The starting design is a 69-residue minibinder that lays two helices against its target, 3-oxoacyl-ACP synthase from Siphonobacter.

Target: MSSSRKEAIHAAMMAVTQETLNDLINQMETIRSSVIEDQEEAQSESYESNNEMLMNDRRDLEGRAEVIRRDLTTLDQMGTEMQHDAVQVGSVVLTDQRNFYVSISRNCEVDGVEYIGISTSAPIYTVLEGKKAGDRFEFADQHYTISEVF

Starting binder: MRSREEILEEVREEGELMLEIMANSEDDYYSAMDFAARRLRKRMGEDDPEVVRLIEEALEIVKAEFRRR

In silico complex, binder last:
Amino acid sequence: MSSSRKEAIHAAMMAVTQETLNDLINQMETIRSSVIEDQEEAQSESYESNNEMLMNDRRDLEGRAEVIRRDLTTLDQMGTEMQHDAVQVGSVVLTDQRNFYVSISRNCEVDGVEYIGISTSAPIYTVLEGKKAGDRFEFADQHYTISEVF
Amino acid sequence: MRSREEILEEVREEGELMLEIMANSEDDYYSAMDFAARRLRKRMGEDDPEVVRLIEEALEIVKAEFRRR
Repeated sequence: MSSSRKEAIHAAMMAVTQETLNDLINQMETIRSSVIEDQEEAQSESYESNNEMLMNDRRDLEGRAEVIRRDLTTLDQMGTEMQHDAVQVGSVVLTDQRNFYVSISRNCEVDGVEYIGISTSAPIYTVLEGKKAGDRFEFADQHYTISEVF
Repeated sequence: MRSREEILEEVREEGELMLEIMANSEDDYYSAMDFAARRLRKRMGEDDPEVVRLIEEALEIVKAEFRRR
């Protein structure tokens, strides 16, 4: 039932990623509403300084949202039907320490089991790529034994 | 029970490990820190409200330190 498990993990990653984007959108809308309210109240020096800080915050949130939208696109393009023997894009890796899902850089959870989302650009991926169940590796002074790849 | 200082150091260590494992950007850092705090709560006793409070306090301290970098 490895395909069913990967589908659940992918769905959980999609859900947490969409939730993150929704939270950022809500934060940006709150900032937009605050700017409009300030303009309607007064034309003071305090208004100009506060508005400038709010616009900087919005720009930061917009940048973060763009990353999240790219993550959603990446996940949407990923299939969950392929079963992998060796770690590659789309692999789930179970170990005696931590579990990984080679997809995007975000963490998710299914039924109390946590999965660390990593991209192929993540530092640990260079060690993980091509590994199989039973392989051992070290990273950041941690010792791992892979129990399952799918 | 761990002291406040021990919990702060464990949040730092776990957060840095998650950053080394997964992160390519500042956005990855915040995700890594939230995950580290969740793992620590499970390991240290999520049933103990004082431990949970200390971990959450430590998380905010470490996040603030990162913003200053």

The binder's first helix sets Leu17, Met18, Ile21 and Met22 on a target surface that includes Ile116, Ile124 and Phe139. Its second helix contributes Phe35 and salt bridges to target Glu109 and Glu114. All structures here are predictions, and every effect on binding is computed from them rather than measured. Each mutant makes one change to the incumbent, the best binder so far.

## Phe35 to Asn

Q: Phe35 rests against target Asn107, Glu114 and Ile116. What happens with a small, polar Asn?

A: The ranking hardly moves, and the incumbent stays. Asn35 touches target Arg106 and hydrogen-bonds to Asn107, but the first helix loses contacts with target Arg98 and Gln142. Gains and losses may cancel.

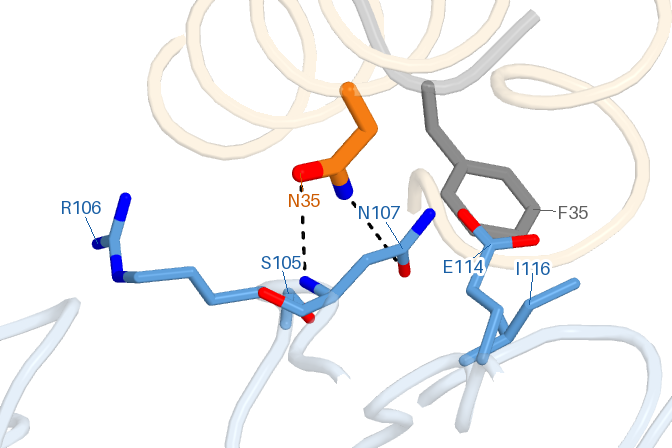
Phe35 to Asn, with the old side chain gray, the new one orange and target residues, including Arg106 and Asn107, blue. The close-ups each come from a single predicted structure, whose polar contacts are dashed; only those that persist from model to model count as bonds in the text.

## Phe35 to Lys

Q: With target Glu114 beside the same ring, how does a positive Lys fare?

A: It ranks worse. The model finds no reliable placement for the binder, so contacts cannot explain why.

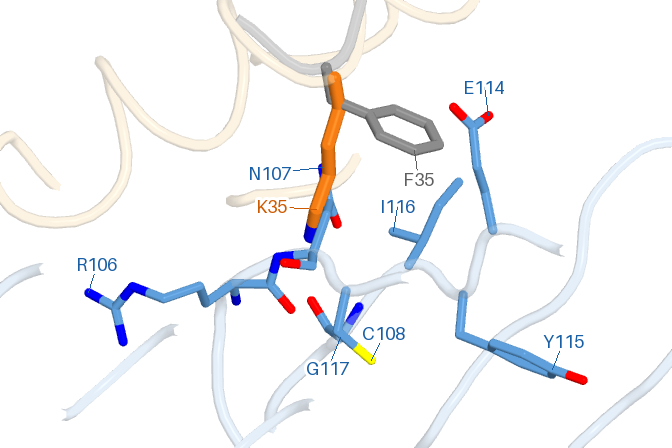
Phe35 to Lys, overlaid on the earlier pose near target Asn107, Glu114 and Ile116.

## Arg39 to Lys

Q: Arg39, on the second helix, pairs with target Glu114 but lies near the target's positive Arg98. Does Lys behave differently?

A: The modelled interface is about as good, and Arg stays. Lys keeps both the salt bridge and the like-charge neighbor, which probably explains the tie.

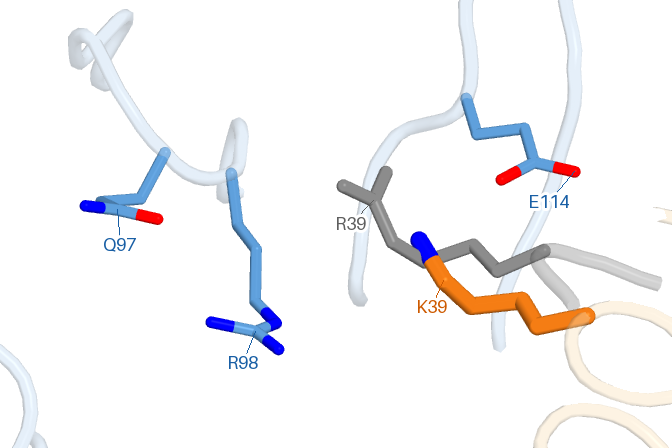
Arg39 to Lys, beside target Arg98 and Glu114.

## Tyr30 to Arg

Q: Tyr30, on the second helix, makes no consistent target contact. What does Arg do here?

A: This mutant ranks better and becomes the incumbent. Arg30 lies against target Arg64, where packing may outweigh their shared charge. Contacts also shift elsewhere: binder Ile21 gains a backbone hydrogen bond with target Ile124, while binder Glu14 loses its salt bridge to target Arg98. The benefit could therefore be indirect.

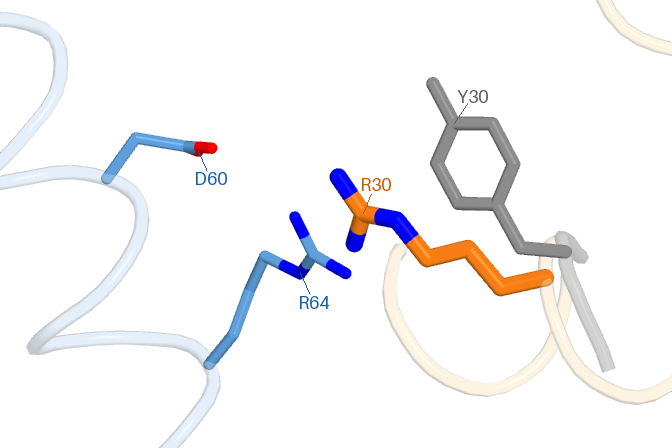
Tyr30 to Arg, with target Asp60 and Arg64.

## Phe35 to Thr

Q: With Arg30 in place, Phe35 still covers target Asn107, Glu114 and Ile116. What if it becomes Thr?

A: The modelled interface improves greatly, and Thr35 is carried forward. It packs against target Asn107 alone. No new contact explains the gain; perhaps a compact, branched side chain fits against this strand more comfortably than the ring.

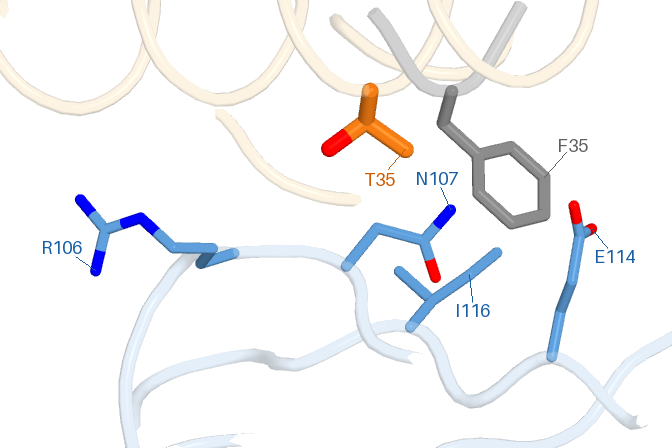
Phe35 to Thr, facing target Asn107, Glu114 and Ile116.

## Leu17 to Ile

Q: Leu17, on the first helix, leans on target Gln142. Does switching to its isomer Ile matter?

A: By the model, the mutant is less likely to bind. Ile keeps target Gln142 and adds Arg98, so lost contact is not the explanation. Branching next to the backbone may suit this helical position less well.

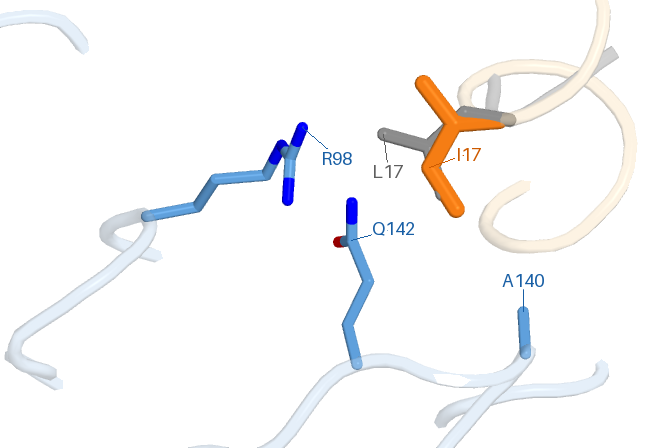
Leu17 to Ile, among target Arg98, Ala140 and Gln142.

## Arg38 to Tyr

Q: In the incumbent, Arg38 on the second helix only grazes target Val16 and Asn107. How does Tyr compare?

A: The modelled interface deteriorates. Tyr hydrogen-bonds to target Glu109, but losing a positive charge near that acidic patch may cost more than the bond returns.

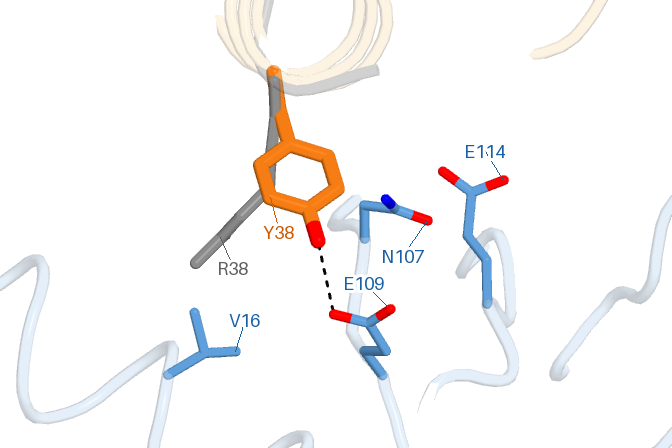
Arg38 to Tyr, with target Val16, Asn107, Glu109 and Glu114.

## Leu17 to Asn

Q: Suppose Leu17, packed against the target's polar Gln142, becomes a polar Asn. What follows?

A: The design ranks worse. Asn only brushes target Arg98, Ala140 and Gln142, and binder Met22 and Ser31 lose their packing against target Ser105. Together with Ile, this suggests that both the shape and the nonpolar character of Leu matter.

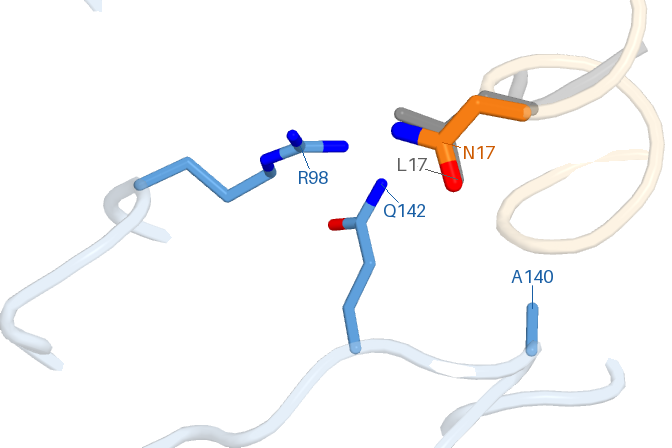
Leu17 to Asn, near target Arg98, Ala140 and Gln142.

## Thr35 to Arg

Q: Thr35 sits against target Asn107. What comes of a long, charged Arg here?

A: It ranks far worse, with no dependable binding pose. Since Lys also fared poorly, this site seems to disfavor long, positive side chains, possibly through crowding or repulsion from target Arg106.

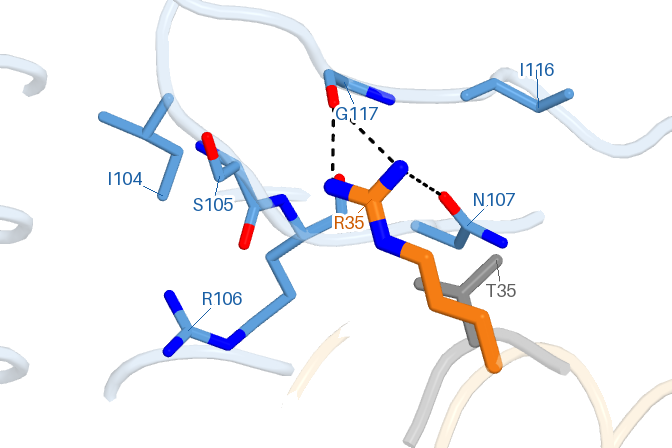
Thr35 to Arg, beside target Arg106, Asn107 and Ile116.

## Asp27 to Met

Q: Asp27, early in the second helix, touches target Val67 and forms a salt bridge with Arg70. What about a nonpolar Met?

A: Predicted binding becomes much less likely, and the binder's placement is uncertain. Met cannot form the salt bridge, and Asp may also help stabilize the start of the helix, though neither explanation is established.

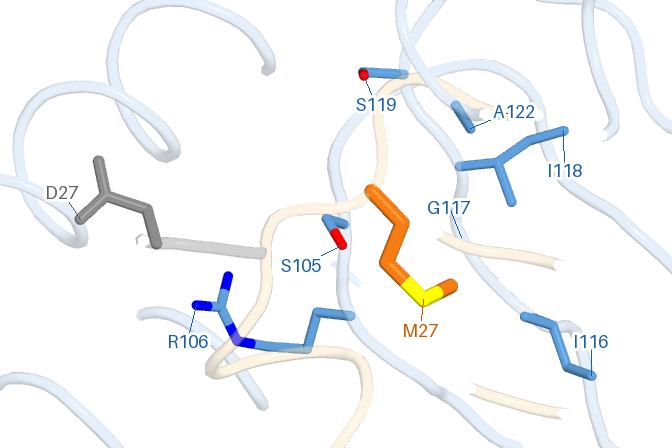
Asp27 to Met, superimposed on the earlier pose with target Ser105, Arg106 and Ser119.

## Ile21 to Met

Q: Ile21, on the first helix, nestles against target Ile124 and Phe139 and shares a backbone hydrogen bond with the former. How does the longer Met do?

A: It ranks worse. Met keeps those contacts and reaches target Arg98 and Phe100, while binder Glu20 loses target Ala140. The more rigid Ile may fit this hydrophobic patch better despite its shorter reach.

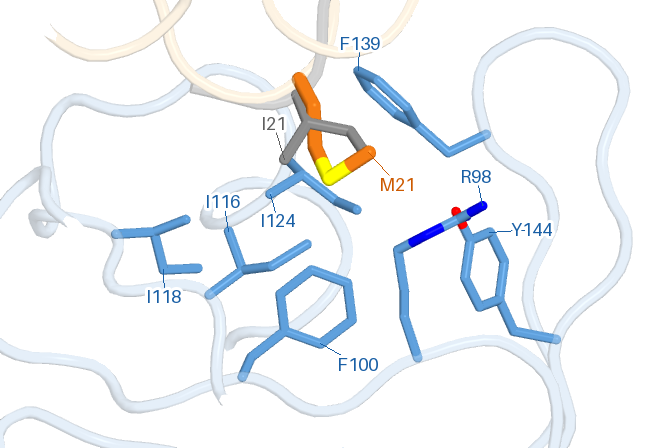
Ile21 to Met, among target Arg98, Phe100, Ile124 and Phe139.

## Arg30 to Asn

Q: Arg30 presses against target Arg64, positive beside positive. What is the effect of a neutral Asn?

A: The modelled interface deteriorates sharply. Asn still touches target Arg64 and removes the charge conflict, so the contacts offer little explanation. The length and flat guanidinium group of Arg may provide a fit that neither Asn nor Tyr matches.

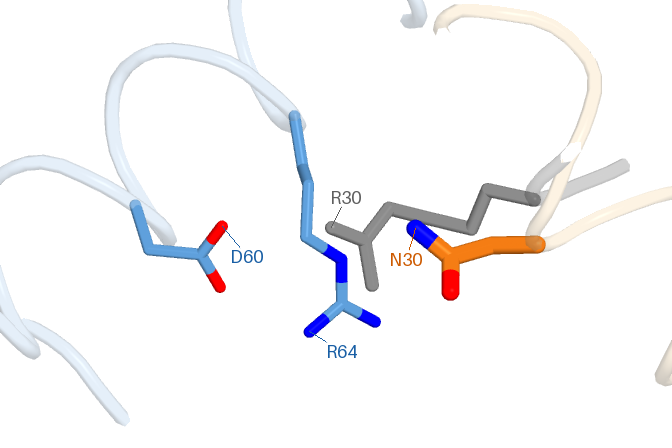
Arg30 to Asn, opposite target Asp60 and Arg64.

## Arg39 to Leu

Q: Arg39 still bridges to target Glu114, close to target Arg98. What happens with an uncharged Leu?

A: The model makes this mutant more likely to bind, and it becomes the incumbent. Leu packs against target Glu114, binder Arg38 gains salt bridges to target Glu109 and Glu114, and binder Lys42 gains one to Glu114. Unlike Lys, Leu plausibly relieves repulsion from Arg98 while its neighbors take over the charge pairing.

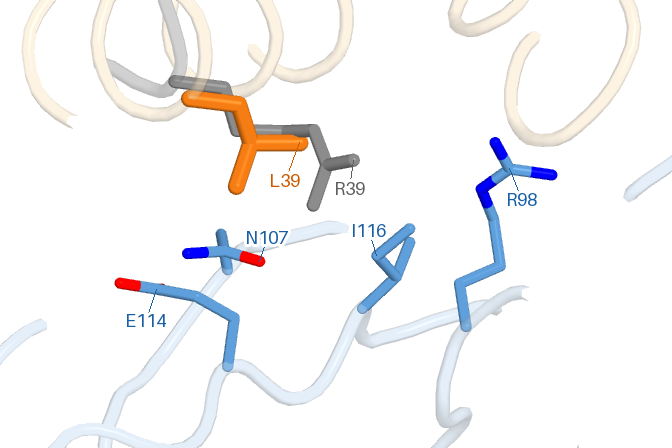
Arg39 to Leu, with target Arg98, Glu114 and Ile116.

## Met18 to Leu

Q: Met18, on the first helix, rests on target Ile116. How does Leu, also hydrophobic, compare?

A: The ranking is far worse. Leu scarcely reaches target Ile116, suggesting that this contact needs the length and flexibility of Met.

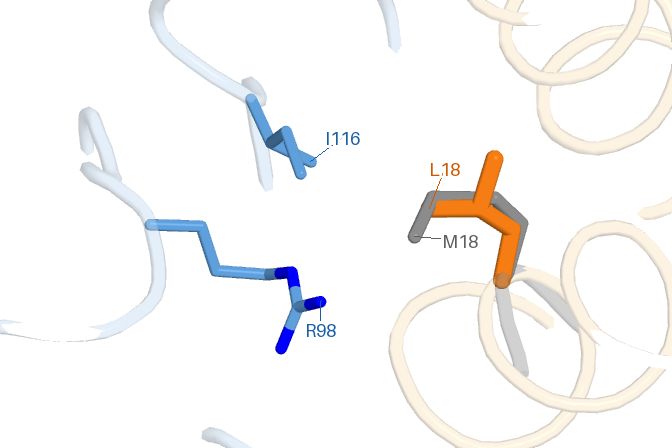
Met18 to Leu, near target Arg98 and Ile116.

## Leu17 to Ile, with Leu39

Q: Leu17 still contacts target Gln142. What does Ile do now that the incumbent carries Leu39?

A: Again it ranks worse, and again it touches target Arg98 and Gln142. The repeat suggests a local shape preference that holds with either Arg39 or Leu39 in the binder.

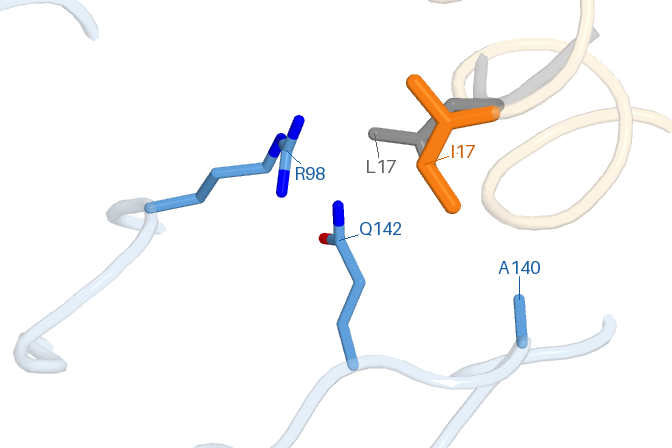
Leu17 to Ile, beside target Arg98, Ala140 and Gln142.

## Met22 to Pro

Q: Met22, late in the first helix, lies on target Ser105 and Ile116. What if it becomes Pro?

A: By the model, binding is far less likely, and no trustworthy pose emerges. Pro lacks both the reach of Met and a backbone amide hydrogen, so it may lose the packing and distort the helix beside binder Ile21.

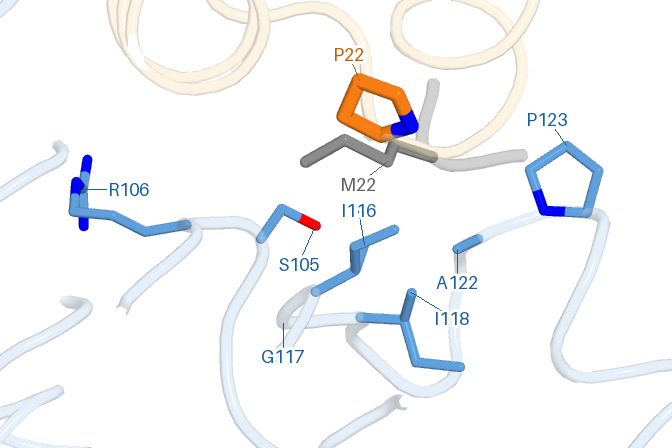
Met22 to Pro, with target Ser105, Ile116 and Pro123.

## What this target wants

The best design overall combines Tyr30 to Arg, Phe35 to Thr and Arg39 to Leu. It ranks far better than the start, and its interface is predicted with confidence.

Final binder: MRSREEILEEVREEGELMLEIMANSEDDYRSAMDTAARLLRKRMGEDDPEVVRLIEEALEIVKAEFRRR

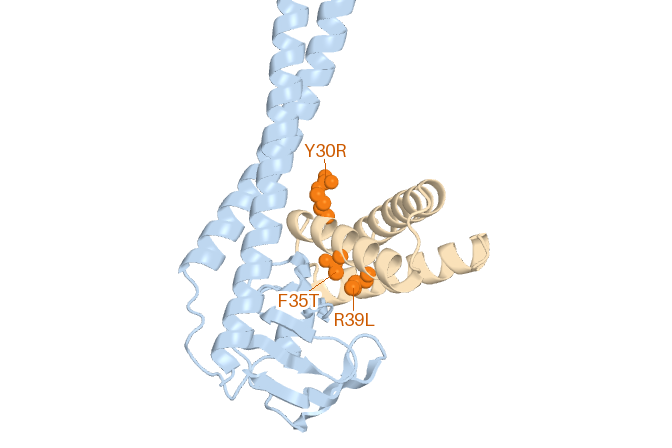
The final complex, with the target pale blue, the binder pale orange and the changed side chains as orange spheres.

On the binder's first helix, the predictions favor nonpolar side chains of particular shapes: Leu17 against target Gln142, Ile21 against target Ile124 and Phe139, and the long Met18 and Met22 against target Ile116. Even conservative changes at 17, 18 and 21 rank worse, sometimes despite added contacts.

On the second helix, they favor an acidic Asp27 near target Val67 and Arg70, a long Arg30 along target Arg64, and a compact Thr35 against target Asn107. An uncharged Leu39 suits the spot near target Arg98, leaving the binder's positive Arg38 and Lys42 to pair with target Glu109 and Glu114.

The predictions argue against long, positive side chains at binder position 35, Asn at 17 or 30, Pro at 22, and trading the charges at 27 and 38 for Met and Tyr respectively.